Scientist: The target is a lipocalin-like domain-containing protein from Chitinophagaceae, possibly just one domain of it: MKTASRLLALLCLCALFSCRAEPVDYNDNTAAYLTMGQWKVRECVGDGVPAADLTAYSLQFTNDGHFTARRNGQVLEGNWDLRRHPDGQSLQLRLDDSNNELAPVSNTWSLRYSDPNELKLERSGAALHLGRP

The starting minibinder is: DLEEDYYFNYQNYQLILRQLEEVRREMAEAAAEGESRRYQEELEQRYRQLMHQLMMSREYMEQLLRALAQ

Folding the sequences together gives this model.
Amino acid sequence: MKTASRLLALLCLCALFSCRAEPVDYNDNTAAYLTMGQWKVRECVGDGVPAADLTAYSLQFTNDGHFTARRNGQVLEGNWDLRRHPDGQSLQLRLDDSNNELAPVSNTWSLRYSDPNELKLERSGAALHLGRP
Amino acid sequence: DLEEDYYFNYQNYQLILRQLEEVRREMAEAAAEGESRRYQEELEQRYRQLMHQLMMSREYMEQLLRALAQ
């Protein structure tokens, strides 16, 4: 074993980096906003969006990656996944059964804006805006 | 309505508590099995994120209770 002094110097350098508090993004609140309360489809526009009034749907998300969409007692089920990338965040929405008028929502969306009251999502050729009831 | 909102958020709050317990167990197992430091740090980050979500969920439920009391 050679040079305990060099090993100690390396450990001190590692301690400096290990003592860094990796910035935990305590202000990344999108998942918390998404899973609090209910959401309404405020707008869904783009290619393949049907004429049906999607603003009649109420959405609820749970922290286990499930969501429901409700209209007058009709309940549609699906999954969501919020992912962080170097260039932003994406929200994947996937309905269990896509044979319904919400099929255009079943996609991967780029997150453009989020706060406690609205989420603005987009993809090539389409935009989806969620708001509170 | 506010009561439905409260009930939904209470159920999700309970889900977060279960997820915290699961991560706590995974952290103990990872330490005991000698898993990589990077993996252990990832579990710690997950735990802190869940704690933050729990605190926000509790604050939201408190807001709903105050609104229901009006």

How does it sit?

Colleague: All structures and binding changes here are computed, with no measurement to confirm them. Binder helix 1 lies along the target's Gln60 to Asp64, a strand running into a loop. Helix 2 meets the target's helical Asn29, Ala32 and Tyr33 and the loop at Met36 and Gly37. Both helices hydrogen-bond to target Asn63.

Scientist: What does the candidate L15F+R48E do?

Colleague: It is predicted to diminish binding. Binder Leu15, in helix 1, rests on target Asn63 and Asp64, while Arg48, in helix 2, only grazes target Val24. The candidate has no reliable pose, so added bulk and reversed charge both remain suspects.

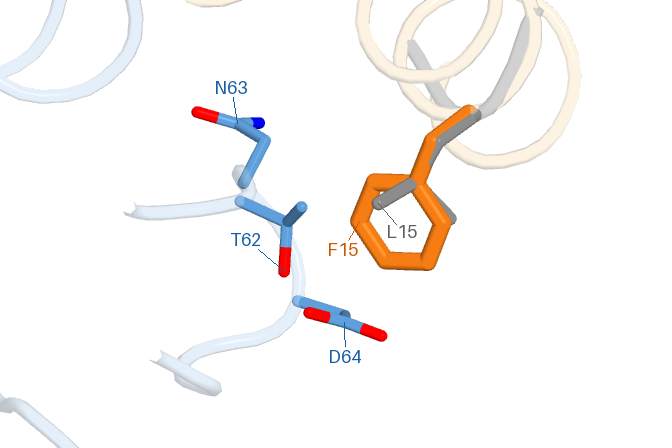
L15F overlaid on the earlier pose near target Asn63 and Asp64, with the old side chain gray, the new orange and target residues blue. Here and below, any dashes link polar atoms that lie close in one sampled model; the discussion ignores those that don't recur across predictions.

Scientist: And F8W, in helix 1?

Colleague: Predicted binding diminishes. Binder Phe8 lies against target Gln60 and Thr62. With the larger tryptophan the pose becomes uncertain, leaving no contacts to explain why.

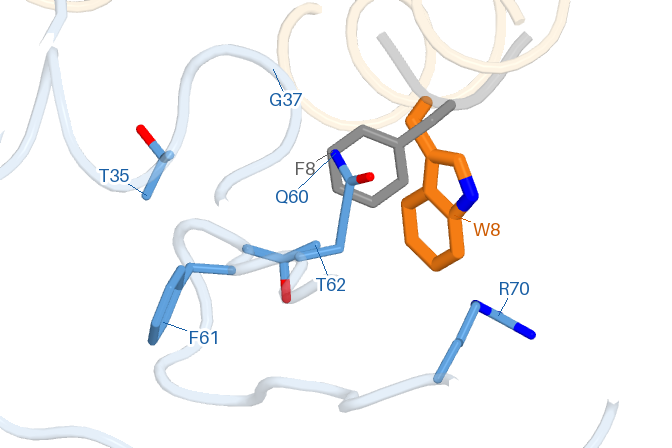
F8W near target Gln60 and Thr62.

Scientist: What about F8W+N9Q+L15I+M56I?

Colleague: That is predicted to boost binding and becomes the incumbent. The pose shifts. Binder Trp8 meets target Gln60 and Arg70, Gln9 keeps Asn9's hydrogen bond to the target's Gly37 backbone, and Ile15 extends to target Thr62. In helix 2, Ile56 keeps target Ala32 but loses Tyr33. Tryptophan's value apparently depends on its companions, though no single swap earns the credit.

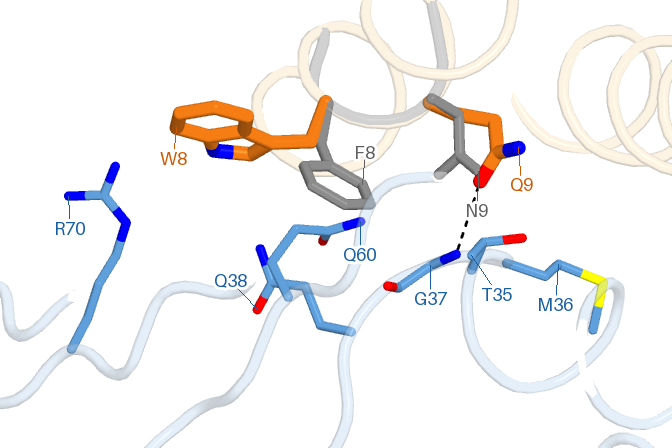
F8W and N9Q near target Gly37, Gln60 and Arg70.

Scientist: H52N, in helix 2?

Colleague: A boost is predicted, so it carries forward. Like histidine, binder Asn52 hydrogen-bonds to target Asn29, and the compact amide may fit that partner better. Binder Gln53 also gains packing on target Ala32, while Trp8 leaves target Arg70.

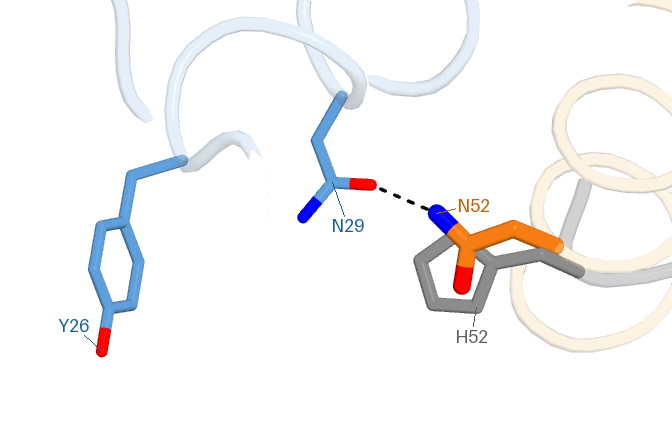
H52N near target Tyr26 and Asn29.

Scientist: N12E, in helix 1?

Colleague: It is predicted to diminish binding sharply. Binder Asn12 touches target Thr62 and hydrogen-bonds to the Asn63 backbone. With glutamate the pose is unresolved. Being longer, charged and unable to donate a hydrogen bond, it probably suits that backbone poorly.

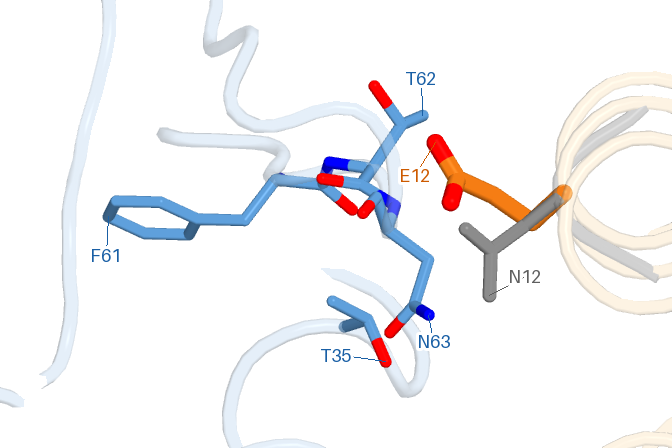
N12E overlaid on the earlier pose near target Thr62 and Asn63.

Scientist: W8E+Q9L+Q53H+Y60G?

Colleague: Predicted binding diminishes greatly, and no dependable pose emerges. In the incumbent, Trp8 covers target Gln60, Gln9 bonds to the target backbone at Thr35 and Gly37, Gln53 engages target Ala32 and Asn63, and helix 2's Tyr60 covers target Met36 and Gly37. Losing aromatic surface and amide groups together leaves the blame undivided.

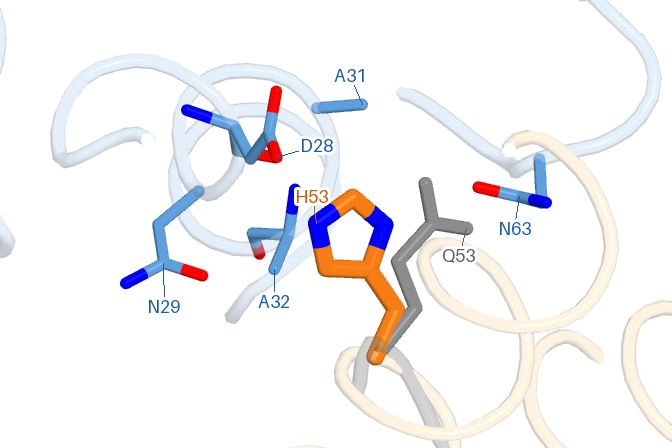
Q53H overlaid on the earlier pose near target Ala32 and Asn63.

Scientist: I16F, in helix 1?

Colleague: Binding is expected to diminish steeply. Binder Ile16 sits against target Asn63. A phenyl ring may crowd that spot, although the candidate's pose is too uncertain to show it.

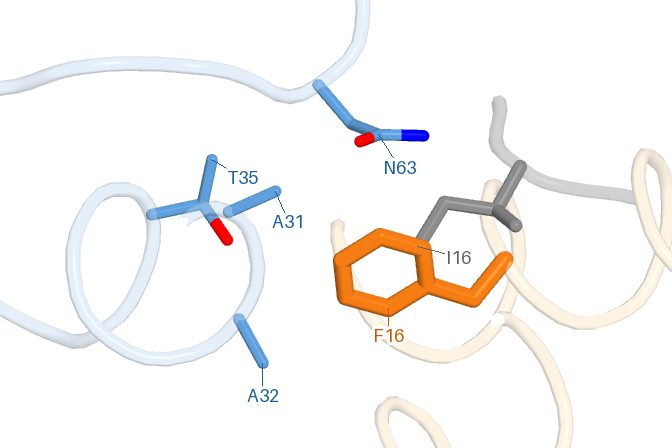
I16F near target Ala32 and Asn63.

Scientist: W8Q+Q19N+L50I+Q53N?

Colleague: This is predicted to diminish binding heavily, without a trustworthy pose. Binder Gln19, in helix 1, and Gln53 both hydrogen-bond to target Asn63, and shorter asparagines may fall short. But Trp8's ring on target Gln60 also goes, and helix 2's Leu50, which brushes target Asn63, changes shape.

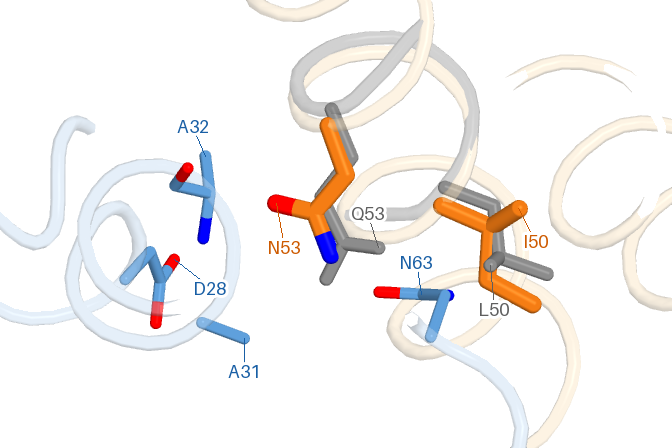
Q53N and L50I overlaid on the earlier pose near target Ala32 and Asn63.

Scientist: I16A+M55R?

Colleague: The prediction is a large boost, making this the incumbent. Binder Ala16 still touches target Asn63, and helix 2's position 55 has no stable contact before or after. Binder Trp8 spreads onto target Gly37, Phe61 and Thr62. A smaller residue 16 may let the helix settle closer, consistent with the phenylalanine result, but Arg55 could contribute.

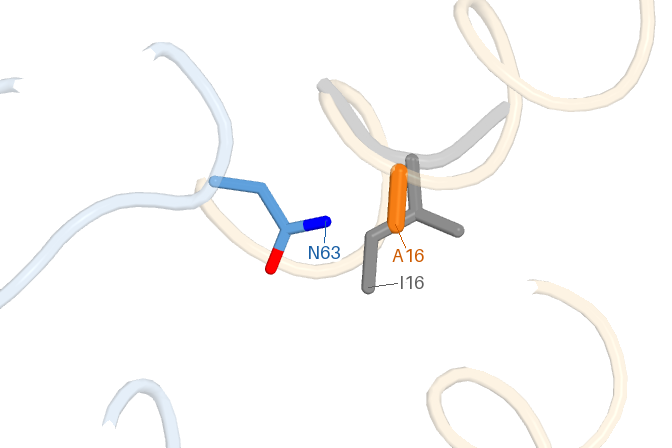
I16A beside target Asn63.

Scientist: W8F+N12T+Q53T+Y60F?

Colleague: Modelled binding diminishes greatly. The pose shifts, and binder Phe8 retains only target Gln60. Binder Asn12's bonds to the target backbone at Thr35, Phe61 and Asn63 disappear, as does Gln53's bond to target Asn63; the threonines, presumably too short, merely skim the surface. Binder Phe60 still covers target Met36 and Gly37.

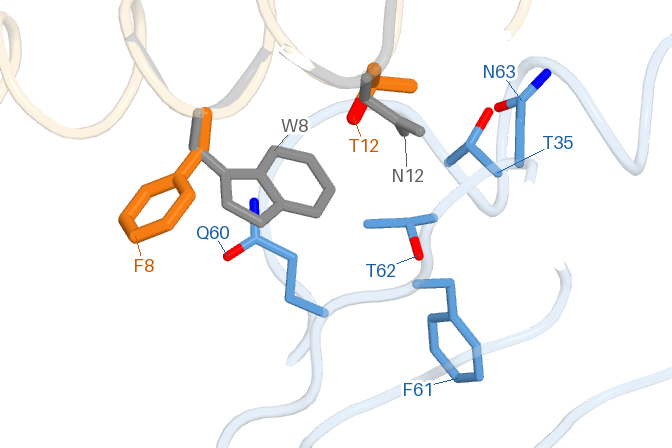
W8F and N12T near target Thr35, Gln60, Phe61 and Asn63.

Scientist: Q11G, in helix 1?

Colleague: It is predicted to boost binding and joins the incumbent. Neither residue makes lasting contact with the target, and glycine usually destabilizes helices, so the gain is unexplained.

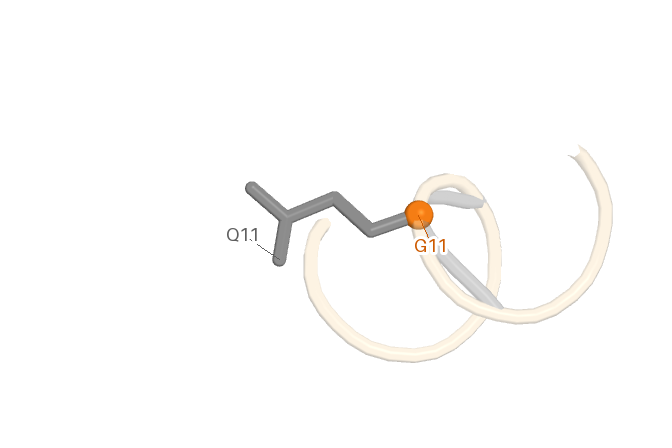
Q11G, with no target residue close enough to draw.

Scientist: D5W, also in helix 1?

Colleague: Expected binding diminishes. Binder Asp5 hydrogen-bonds to target Gln38, whereas tryptophan only leans on it. The pose shifts, with binder Asn12 gaining bonds to target Asn63 and Gln19 losing one. A small polar partner seems to suit Gln38 better.

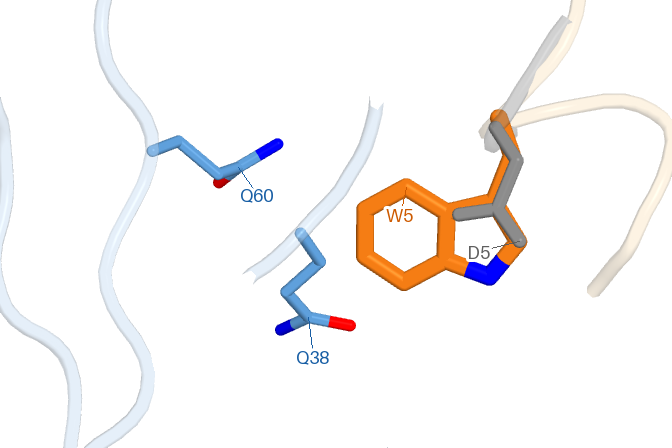
D5W near target Gln38 and Gln60.

Scientist: Q9D+I15R?

Colleague: They are predicted to diminish binding severely, and the pose is in doubt. Binder Gln9 bonds to the target's Thr35 and Gly37 backbone, where aspartate could not donate to carbonyls. Binder Ile15, against target Asn63 and Asp64, becomes long and charged. Either swap could be responsible.

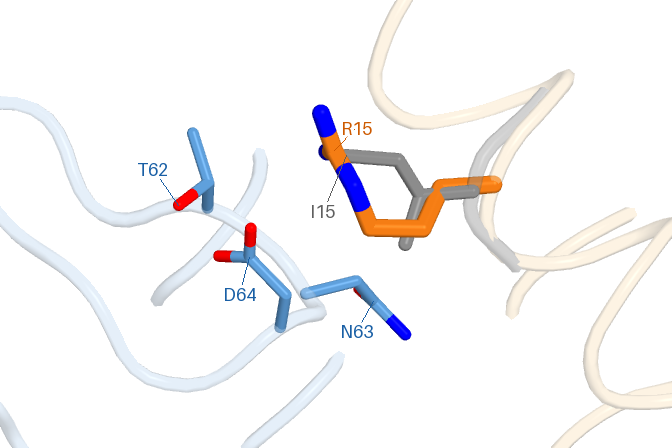
I15R overlaid on the earlier pose near target Asn63 and Asp64.

Scientist: L2A+W8F+Q9N+I56M?

Colleague: Predicted binding diminishes a great deal. Binder Phe8 keeps tryptophan's partners, but the shorter Asn9 loses the backbone bonds to target Thr35 and Gly37. Binder Met56 trades target Asn29 for Tyr33, and helix 1's position 2 stays clear of the target. Elsewhere, binder Asn12 gains a bond to target Asn63, Gln19 loses one, and Tyr60 leaves target Gly37. Lost reach at position 9 is a plausible cause, though not isolated.

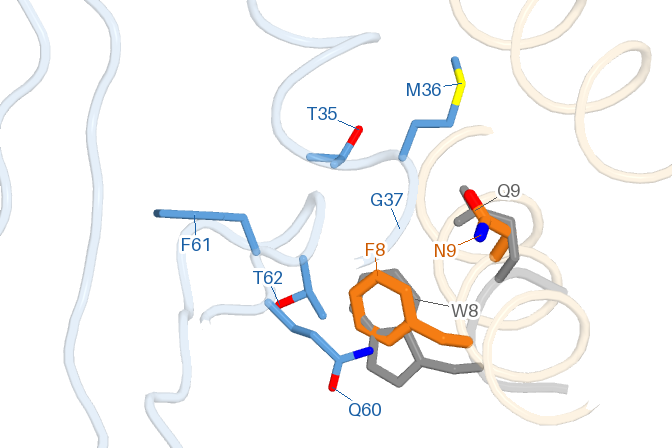
W8F and Q9N near target Thr35, Gly37 and Gln60.

Scientist: R48H?

Colleague: Predicted binding is essentially unchanged, and the incumbent stays. Neither side chain holds a steady contact with the target, which probably explains the tolerance.

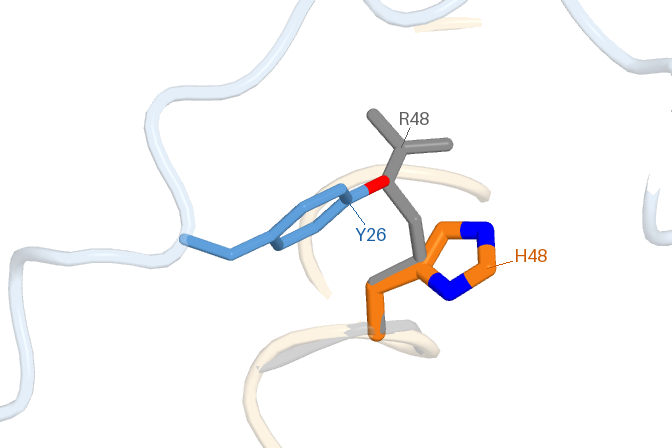
R48H near target Tyr26.

Scientist: W8M?

Colleague: It is predicted to diminish binding markedly. Binder Trp8 spans target Gly37, Gln60, Phe61 and Thr62, while methionine keeps only Gln60. The pose shifts, and binder Gln53 picks up target Ala31. A flexible chain apparently cannot replace the broad ring here.

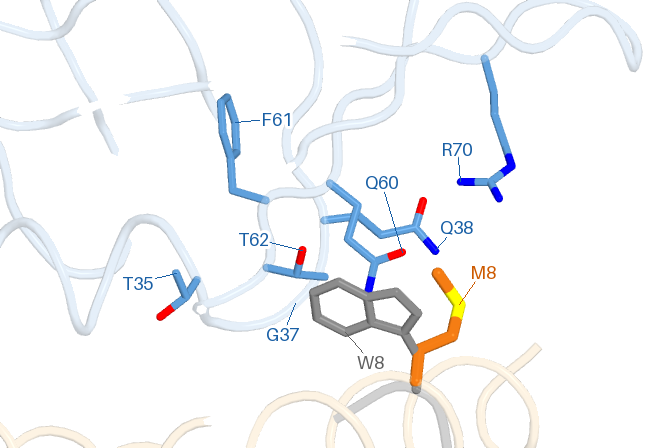
W8M near target Gly37, Gln60, Phe61 and Thr62.

Scientist: Q53F?

Colleague: Computed binding diminishes drastically, with no credible pose. Binder Gln53 touches target Ala32 and hydrogen-bonds to Asn63. Phenylalanine cannot make that bond and may be too bulky.

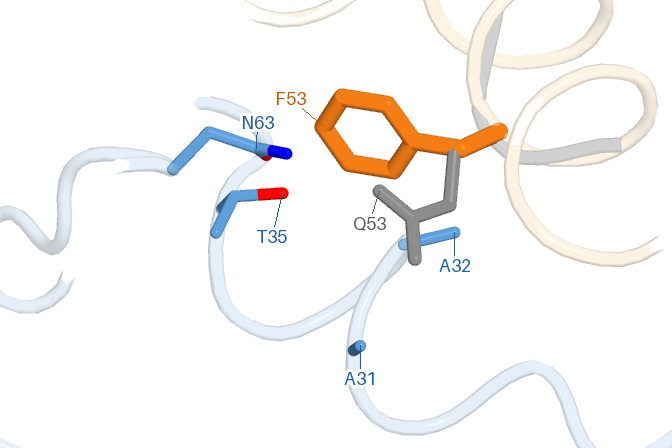
Q53F near target Ala32 and Asn63.

Scientist: E41Q, in helix 2?

Colleague: The prediction stays about level, so the swap is not kept. Binder position 41 has no persistent target contact either way, and its charge seems to matter little.

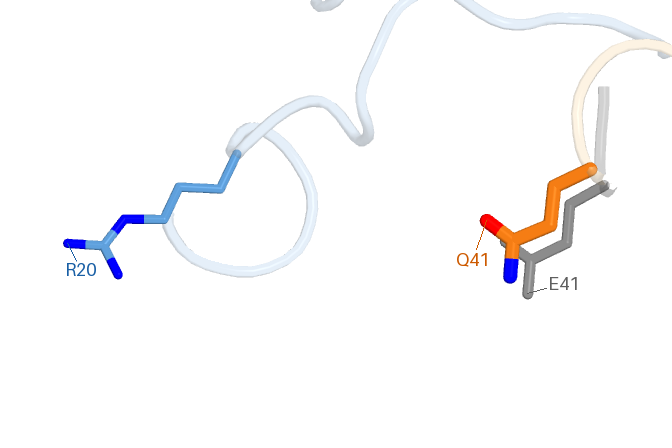
E41Q near target Arg20.

Scientist: D5A+W8Q+E41D+I56V?

Colleague: The set is predicted to diminish binding strongly, and the pose shifts. Binder Ala5 loses the bond to target Gln38. Binder Gln8 bonds there instead, but keeps only target Gln60 from tryptophan's patch. Binder Val56 exchanges target Asn29 for Met36, and Asp41 remains outside the interface. The lost ring is a likely contributor, given W8M.

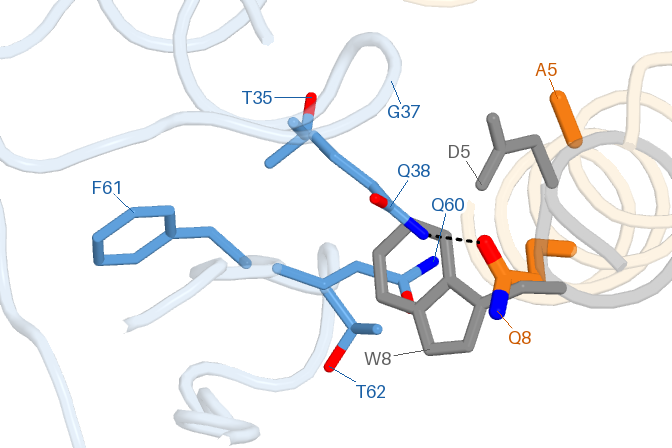
W8Q and D5A near target Gln38 and Gln60.

Scientist: Which design comes out best overall?

Colleague: The one carrying F8W+N9Q+Q11G+L15I+I16A+H52N+M55R+M56I. It has a confidently modelled interface and is predicted to bind far better than the start. Its sequence is: DLEEDYYWQYGNYQIALRQLEEVRREMAEAAAEGESRRYQEELEQRYRQLMNQLRISREYMEQLLRALAQ

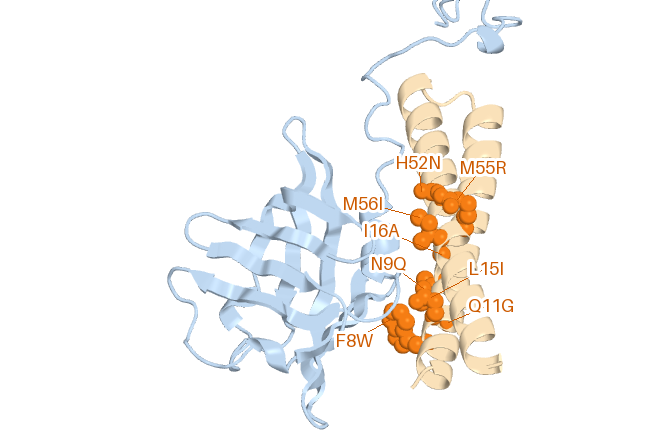
The final complex, with the target pale blue, the binder pale orange and side chains that differ from the start as orange spheres.

Scientist: So what does this target want from a binder?

Colleague: The predictions favor amides that reach its backbone and Asn63, flanked by aromatic packing. On binder helix 1, that means Gln9 and Asn12 against the target backbone, Gln19 on target Asn63, and Asp5 on target Gln38. Tryptophan at binder position 8 covers the target's Gly37 and Gln60 to Thr62, but is favored only alongside the other swaps. Binder Ile15 and a small residue at 16 fit beside target Asn63.

On helix 2, they favor Asn52 for target Asn29, Gln53 for target Asn63, Ile56 against target Ala32, and an aromatic at 60 over target Met36 and Gly37. Several of these preferences rest on combined swaps or simply on the modelled contacts. Binder positions 41 and 48 tolerate the mild changes tried alone. The predictions argue against bulky rings at binder positions 5, 16 and 53, glutamate at 12, giving up the ring at 8 and, less certainly, shortening the glutamines that reach the target.